The target was methylamine utilization protein from Candidatus Rokubacteria bacterium: MTERIARLAALVPFGLLGLLQPAAAQDCKTTHEVEITFQGARGFKPRELHVRVGDCVRWVNETHIEHSAVAVDRSFHTGTLMPGSANVIKFDTPGDVPYTCGPHPPMVGKIVVEP

The starting antibody Fv, numbered sequentially along each chain, was: VH: EVKLEESGGGLVQPGGSMKLSCAASGFELRFNFIDWVRQSPEKGLEWVAEIRRKTKNYAIHYAESVKGRFTVSRDDSKSSVYLQMNSLRAEDTGIYYCSGGFGRYWGQGTLVTVSA VL: QVVLTQSPGIMSASPGEKVTITCSASSSVQYVYWFQQKPGTSPKLWIYSTNKLASGVPARFRGSGSGTSYSLTISRMEAEDAATYYCQQSIYYPKTFGGGTKLEIK

In silico complex, binder last:
Amino acid sequence: MTERIARLAALVPFGLLGLLQPAAAQDCKTTHEVEITFQGARGFKPRELHVRVGDCVRWVNETHIEHSAVAVDRSFHTGTLMPGSANVIKFDTPGDVPYTCGPHPPMVGKIVVEP
Amino acid sequence: EVKLEESGGGLVQPGGSMKLSCAASGFELRFNFIDWVRQSPEKGLEWVAEIRRKTKNYAIHYAESVKGRFTVSRDDSKSSVYLQMNSLRAEDTGIYYCSGGFGRYWGQGTLVTVSA
Amino acid sequence: QVVLTQSPGIMSASPGEKVTITCSASSSVQYVYWFQQKPGTSPKLWIYSTNKLASGVPARFRGSGSGTSYSLTISRMEAEDAATYYCQQSIYYPKTFGGGTKLEIK
């Protein structure tokens, strides 16, 4: 449904309202997409995605059941993604961010955030 | 709140043409495939066609009974899907629904009657 | 094409009775959906992925099965459960529905 509860003020950008803004007010330089699919290689597609600091990633659930993307280090959580829904996470810290699907832990992916 | 709304149905003679529309609101059409499904007393629910989203190259699949006569299209900027029906036959008579969200959302349907 | 055969085509049940509706597939599928439809309304998703209840569906409903044999069960019939139930597979093209089971209250 929404990621706001889990992400309240998690990213505090500067600006008029940005210091305490929930994720819904985020500015993305570029938005990349990861699809969740059972067609072909099951799971996150692509499994590894390279982005730059300030970019966003949108997960789109293209399956008939619920999924999520949850960072192993707990730095992000998309919340539950119903079939046909999507959520967006902004990445502001360089580094590798491995993640899993909450309902399906063997489903794994990684976001690589480049400076 | 999610809403799908079909329109464009009515009475048409055999061999005629008709275009149905499906308007989506509260629902991100661009992330979804959409099905057209029809219903008649004789055949019950019958899947007609599916159109996939942009990242799947808008791939379309048709039921054999409509292939070559029906064309599905979509315009994500207008949050709409369309069903162009040509060479209509009596057996195409029915209520036409659009459906999204993996069956979670259905419109109220639009009646198509093909009769001399 | 995967043909779904529902049984029975029509049945009646008294309040409180256990109801079982079956859906047989002509070849194996990984899961089915069930839809409920009342006269004059659109189909509603009732059960998805064989055994998961859609939002708002009473806990007395259960879906089960695998392969070619699936069922929808109501543990205790209520008057509001009277409707036509359709199973569907959407894994293989063409997507197909069962012929429906009309469930009536006695």
């Amino acid at each position: 449904m929404t990621e706001r509860i889990a992400r309240l003020a998690a990213l505090v950008p500067f600006g008029l309202l940005g210091l305490l803004q929930p994720a819904a007010a985020q500015d993305c330089k570029t938005t990349h997409e990861v699809e969740i699919t059972f067609q072909g290689a099951r799971g996150f597609k692509p499994r590894e995605l390279h982005v730059r600091v300030g970019d966003c990633v949108r997960w789109v659930n293209e399956t008939h059941i619920e999924h999520s993307a949850v960072a192993v280090d707990r730095s992000f959580h998309t919340g539950t993604l119903m079939p046909g829904s999507a959520n967006v996470i902004k990445f502001d810290t360089p580094g590798d961010v491995p993640y899993t699907c909450g309902p399906h832990p063997p489903m794994v992916g990684k976001i690589v955030v480049e400076p | 709140e999610v809403k799908l709304e079909e329109s464009g149905g009515g009475l048409v003679q055999p061999g005629g043409s008709m275009k149905l529309s499906c308007a989506a609101s509260g629902f991100e059409l661009r992330f979804n495939f959409i099905d057209w499904v029809r219903q008649s007393p004789e055949k019950g629910l019958e899947w007609v066609a599916e159109i996939r989203r942009k990242t799947k190259n808008y791939a379309i699949h048709y039921a054999e009974s409509v292939k070559g006569r029906f064309t599905v299209s979509r315009d994500d900027s207008k949050s709409s899907v369309y069903l162009q029906m040509n060479s209509l036959r009596a057996e195409d008579t029915g209520i036409y629904y659009c459906s999204g969200g993996f069956g979670r959302y259905w419109g109220q349907g639009t009646l198509v009657t093909v009769s001399a | 094409q995967v043909v779904l055969t529902q049984s029975p085509g029509i049945m009646s049940a008294s309040p409180g009775e256990k109801v079982t509706i079956t859906c047989s597939a002509s070849s194996s599928v990984q899961y089915v959906y069930w839809f409920q439809q009342k006269p004059g309304t659109s189909p509603k998703l009732w059960i998805y992925s064989t055994n998961k209840l859609a939002s708002g569906v009473p806990a007395r409903f259960r879906g089960s099965g695998s392969g070619t044999s699936y069922s929808l069960t109501i543990s205790r019939m209520e008057a509001e459960d009277a409707a036509t139930y359709y199973c569907q597979q959407s894994i293989y093209y063409p997507k197909t529905f069962g012929g429906g089971t009309k469930l009536e209250i006695k």

All structures and effects of sequence changes described here were computed predictions, not measurements.

### Step 1: Two tryptophans

In heavy-chain F33W/light-chain Y33W, the original phenylalanine had no stable target contact, and the tyrosine only grazed target His64. With both changes, predicted affinity fell, so the starting design remained the parent sequence.

Heavy-chain Trp33 met target Glu62, and light-chain Trp33 met target His64 and Pro83. However, heavy-chain Phe31 left target Val60 and Ala86, and heavy-chain Asn32 lost its hydrogen bond to the target Gly84 backbone. Those losses may have outweighed the gains.

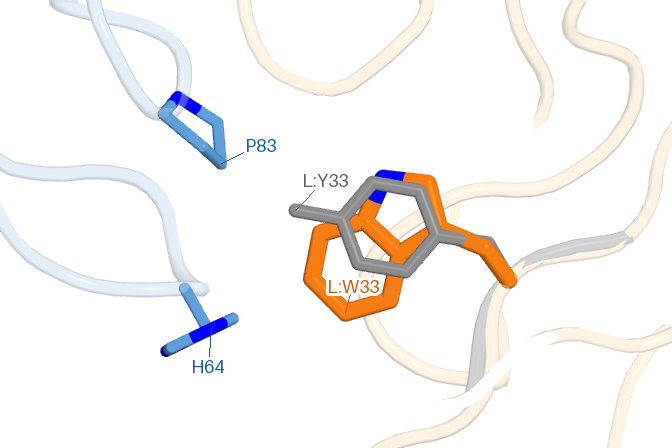
Light-chain Y33W near target His64 and Pro83, with the old binder overlaid on the new pose (old side chain gray, new orange, target blue). Only one of the repeated predictions is pictured each time, with dashes for its possible hydrogen bonds; the discussion ignores those that don't recur across predictions.

### Step 2: Light-chain tyrosines

Light-chain Y31L/Y33H replaced Tyr31, which lay against target His64 and hydrogen-bonded to it, and Tyr33, which brushed it. The pair was predicted to strongly disfavor complex formation. No reliable pose emerged, but losing the Tyr31 hydroxyl and ring was a plausible cause.

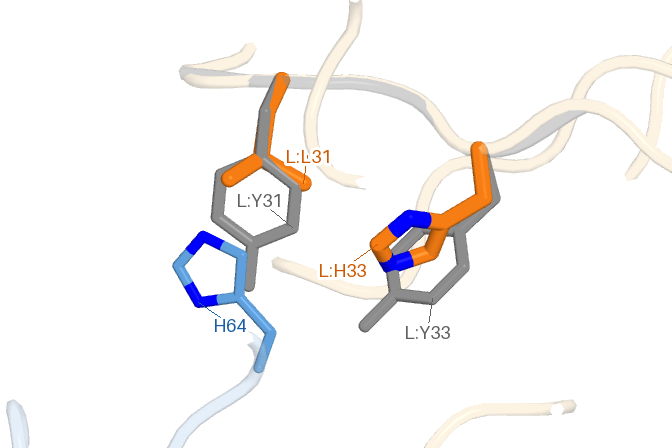
Light-chain Y31L/Y33H overlaid on the parent pose beside target His64.

### Step 3: Two CDR-H2 charges

Before heavy-chain R52A/K56Q, Arg52 skimmed target Gln39 and Glu62, while Lys56 formed salt bridges with target Glu35 and Glu62, close to target Lys45. The variant's modelled binding was judged far worse than the parent's. Its placement was uncertain, though removing positive charges beside glutamates probably weakened the attraction.

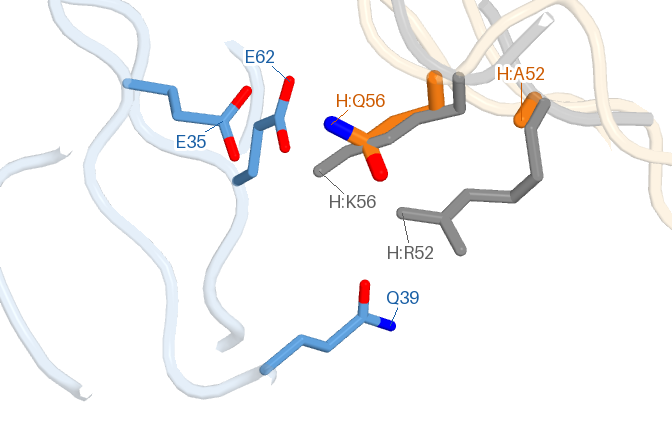
Heavy-chain R52A/K56Q overlaid on the parent pose near target Glu35, Gln39 and Glu62.

### Step 4: Valine and glutamine

Heavy-chain R53V/light-chain S49Q replaced an arginine salt-bridged to target Glu33, Glu35 and Glu62, and a serine hydrogen-bonded to target His64. For predicted binding, this was very harmful, leaving no dependable structure. Valine cannot pair with an acidic cluster, although the longer glutamine may also have contributed.

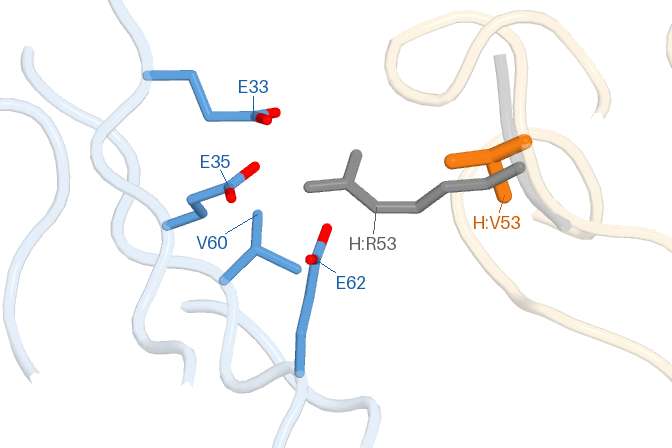
Heavy-chain R53V overlaid on the parent pose near target Glu33, Glu35, Val60 and Glu62.

### Step 5: Exchanging aromatics

Next came heavy-chain F102Y/light-chain Y48F. The phenylalanine had rested against target Glu62, Thr63, His64, Pro83 and Gly84, and the tyrosine had hydrogen-bonded to target Glu66. With these changes, engagement was expected to be severely impaired. The pose was unresolved, so crowding by the added hydroxyl and loss of the Glu66 bond both remained possible explanations.

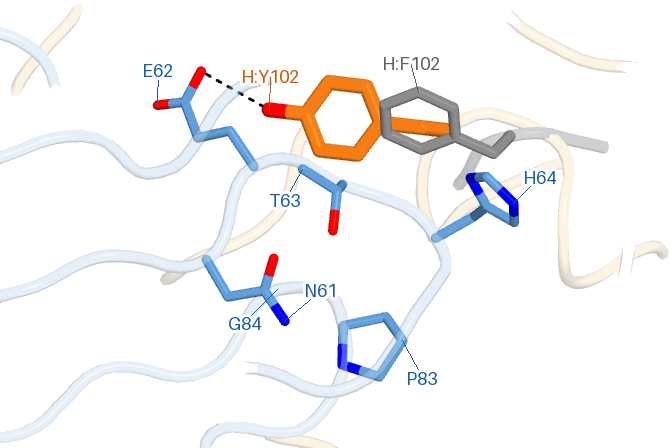
Heavy-chain F102Y among target Glu62, Thr63, His64, Pro83 and Gly84.

### Step 6: Glycine and serine

Heavy-chain F102G/light-chain N51S removed that same phenylalanine ring, plus an asparagine with no consistent target contact. Binding rose, per the model, and this became the parent sequence.

The pose shifted, and heavy-chain Gly102 formed a backbone-to-backbone hydrogen bond with target Pro83. Heavy-chain Phe33 reached target His64 and Pro83, and heavy-chain Glu50 hydrogen-bonded to that histidine, though some bonds to target Glu35 and Glu66 were lost. Light-chain Ser51 stayed off the target. Removing the ring may have allowed a better fit, but neither change was tested alone.

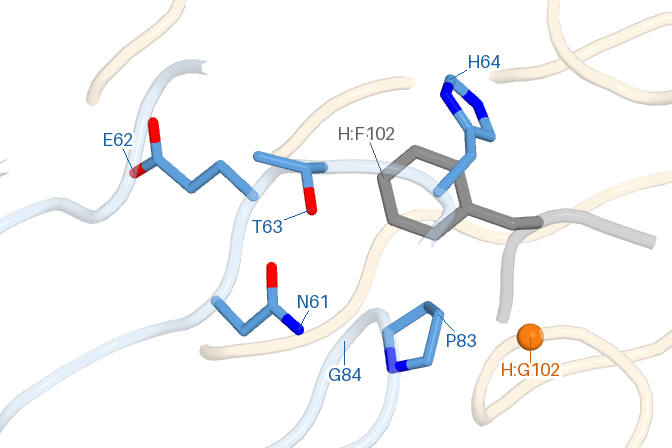
Heavy-chain F102G among target Glu62, Thr63, His64, Pro83 and Gly84.

### Step 7: Asparagine and tryptophan

Heavy-chain G101N/light-chain Y33W replaced a glycine grazing target Pro83 and a tyrosine now hydrogen-bonded to the target His64 backbone. With this pair, predicted affinity increased, giving a new parent sequence.

Heavy-chain Asn101 settled against target Met82, and light-chain Trp33 against target His64 and Ile65. Heavy-chain Arg52 and Arg53 gained salt bridges to target Glu62 and Glu35 respectively, while heavy-chain Lys56 lost its bridge to Glu62. The same tryptophan had appeared in step 1, so the different pose or accompanying change probably mattered.

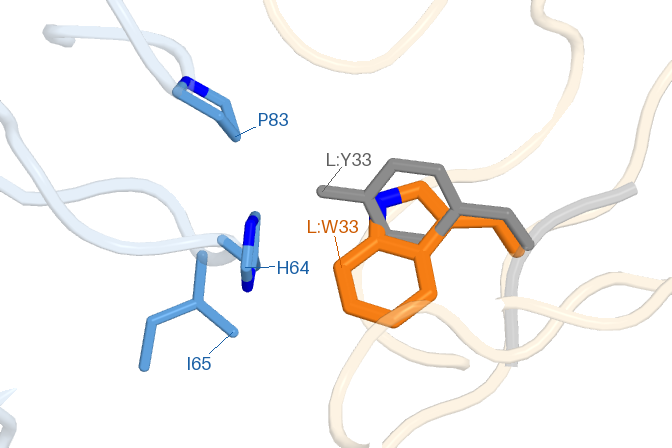
Light-chain Y33W beside target His64, Ile65 and Pro83.

### Step 8: CDR-H1 and CDR-L3 rings

Before heavy-chain F33W/light-chain Y93N, the phenylalanine covered target Glu62, Thr63, His64, Pro83 and Gly84, and the tyrosine leaned on His64. The changes were predicted to disfavor complex formation and were dropped.

Heavy-chain Trp33 kept those contacts and added a backbone bond to target Gly84, but light-chain Asn93 made no lasting contact. Heavy-chain Asn32 and Glu50 lost their hydrogen bonds to target Gly84 and His64, suggesting a looser fit around both.

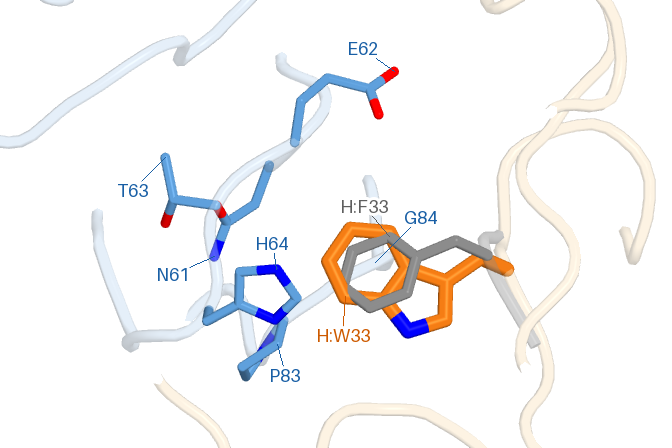
Heavy-chain F33W against target Glu62, Thr63, His64, Pro83 and Gly84.

### Step 9: Asparagine and proline

Heavy-chain K56N/light-chain S90P replaced the lysine bridging to target Glu35 and a serine sharing a backbone hydrogen bond with target His64. Against the parent sequence, computed binding was judged worse. Both new residues made only marginal contact, and light-chain Lys95 left His64. The missing salt bridge and hydrogen bond could each explain the decline.

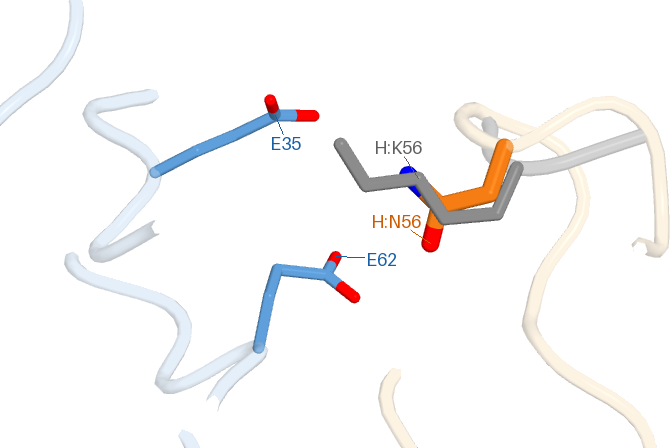
Heavy-chain K56N near target Glu35 and Glu62.

### Step 10: Shorter light-chain residues

In light-chain Y48S/K95V, Tyr48 had lain across target Glu66 and Met82, and Lys95 against target His64. The pair was very harmful to modelled binding. No trustworthy pose resulted, but the shorter side chains probably could not reach those surfaces.

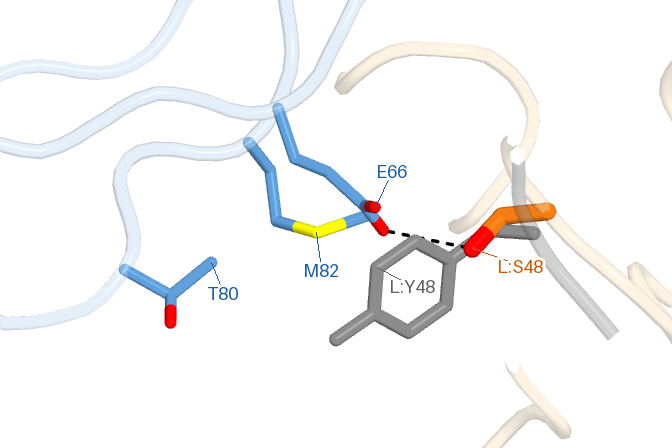
Light-chain Y48S near target Glu66, Thr80 and Met82.

### Step 11: Leucine and tyrosine

Heavy-chain G102L/light-chain K52Y changed a glycine now just brushing target Pro83 and a lysine salt-bridged to target Glu66. With both in place, engagement was expected to be greatly impaired.

The leucine contacted target His64 and Pro83, but heavy-chain Phe33 lost target Thr63 and light-chain Lys95 lost His64. The tyrosine hardly reached Glu66. Renewed bulk at heavy-chain 102, the missing charge, or both were likely responsible.

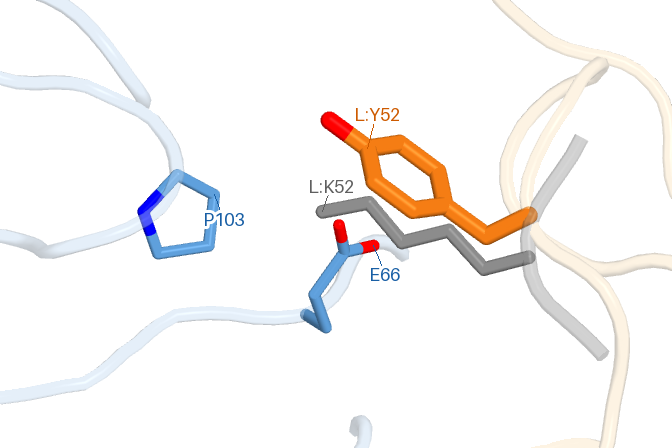
Light-chain K52Y near target Glu66 and Pro103.

### Step 12: Two basic residues

Heavy-chain R53Y/light-chain K95D replaced the arginine paired with target Glu33, Glu35 and Glu62, and the lysine beside target His64. Binding dropped sharply, per the model, and the binder could not be placed reliably. As in step 4, losing the arginine's salt bridges was a likely cause, though the charge reversal could also have hurt.

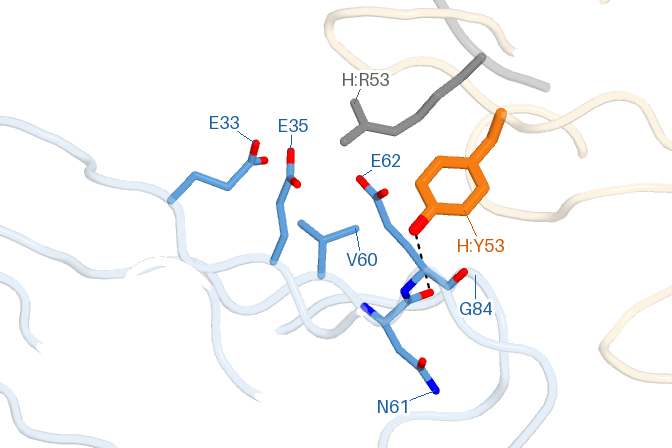
Heavy-chain R53Y near target Glu33, Glu35, Val60 and Glu62.

### Step 13: Tryptophan and histidine

Heavy-chain F33W/K56H changed the ring spanning target Glu62 to His64, Pro83 and Gly84, along with the lysine paired with target Glu35. With these changes, predicted affinity fell steeply.

Heavy-chain His56 hydrogen-bonded to target Glu62 but did not bridge to Glu35. Trp33 retained the ring's contacts, yet as in every F33W variant, heavy-chain Asn32 lost its bond to target Gly84 and heavy-chain Phe31 left target Ala86. The larger ring may have displaced its own loop.

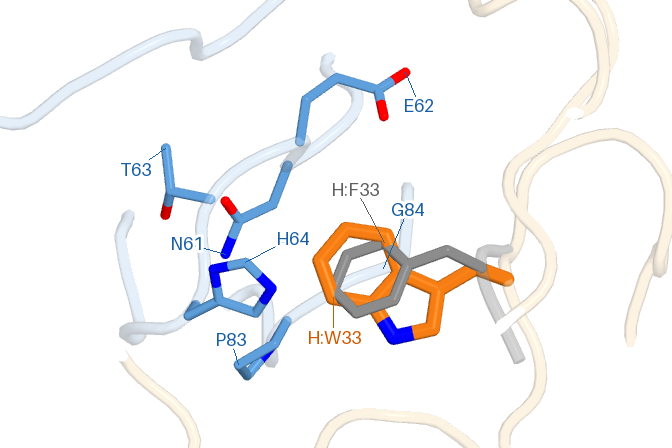
Heavy-chain F33W beside target Glu62, Thr63, His64, Pro83 and Gly84.

### Step 14: Tyrosine and valine

Before heavy-chain K56Y/R104V, Lys56 bridged to target Glu35 and lay against Glu62, while Arg104 touched target Met82. The pair was predicted to strongly disfavor complex formation. Tyr56 still met Glu62 and Val104 still met Met82, leaving the lost salt bridge and reduced positive charge as the likeliest reasons.

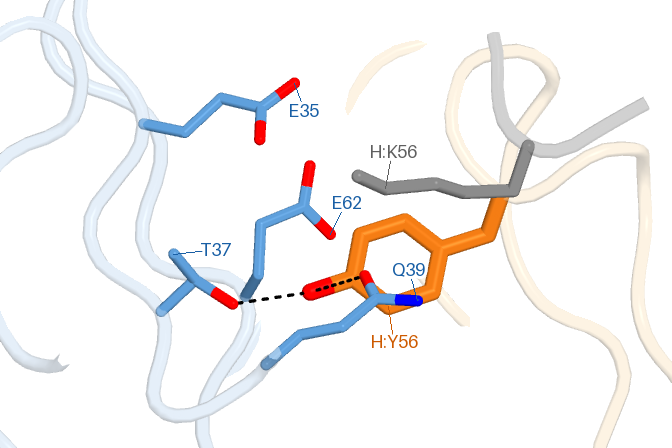
Heavy-chain K56Y near target Glu35, Thr37, Gln39 and Glu62.

### Step 15: Arginine and aspartate

In light-chain Q30R/I91D, Gln30 had no persistent target contact, and Ile91 only skimmed target Ile65. The variant's predicted binding was judged better than the parent's, and it was kept.

Light-chain Arg30 hydrogen-bonded to target Gln39, while Asp91 made no stable contact. Light-chain Trp33 moved from target His64 and Ile65 to Met82 and Pro83. Either the new bond or this repacking may have helped.

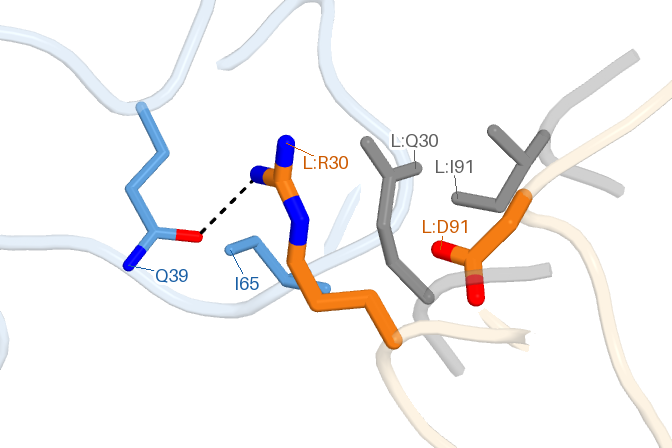
Light-chain Q30R/I91D near target Gln39 and Ile65.

### What the predictions favored

The best design came from step 15, with far better predicted binding than the start. It carried heavy-chain G101N/F102G and light-chain Q30R/Y33W/N51S/I91D: VH: EVKLEESGGGLVQPGGSMKLSCAASGFELRFNFIDWVRQSPEKGLEWVAEIRRKTKNYAIHYAESVKGRFTVSRDDSKSSVYLQMNSLRAEDTGIYYCSGNGGRYWGQGTLVTVSA VL: QVVLTQSPGIMSASPGEKVTITCSASSSVRYVWWFQQKPGTSPKLWIYSTSKLASGVPARFRGSGSGTSYSLTISRMEAEDAATYYCQQSDYYPKTFGGGTKLEIK

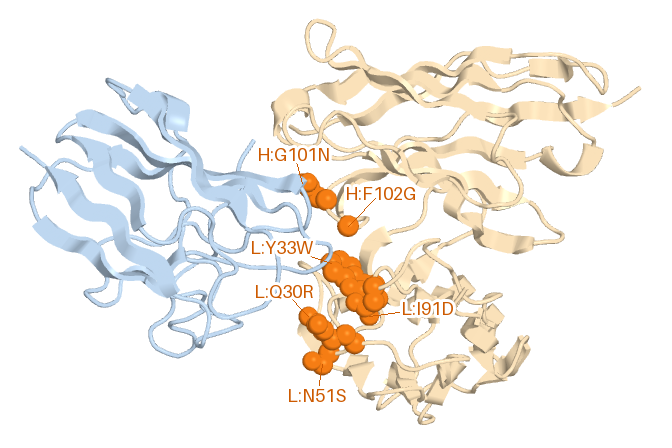
The final complex, with the target pale blue, the binder pale orange and side chains that differ from the start as orange spheres.

Because changes came in pairs, preferences at single positions remained inferences. The predictions favored long, positive side chains facing the target's glutamates: heavy-chain Arg52, Arg53 and Lys56 at the Glu33, Glu35 and Glu62 cluster, and light-chain Lys52 at Glu66.

Around target His64 and Pro83, they favored glycine at heavy-chain 102 and phenylalanine at heavy-chain 33, with heavy-chain Glu50 and light-chain Ser90, Tyr93 and Lys95 surrounding the histidine. Target Met82 was covered by the light-chain aromatics Trp33 and Tyr48 and by heavy-chain Asn101 and Arg104. Hydrogen bonds ran from heavy-chain Asn32 to target Gly84, and from light-chain Arg30 and Tyr31 to target Gln39.

The changes to avoid, by these predictions, were neutralizing heavy-chain 53 or 56, putting tryptophan at heavy-chain 33, restoring bulk at heavy-chain 102, and shortening the light-chain residues that lined target His64 and Met82.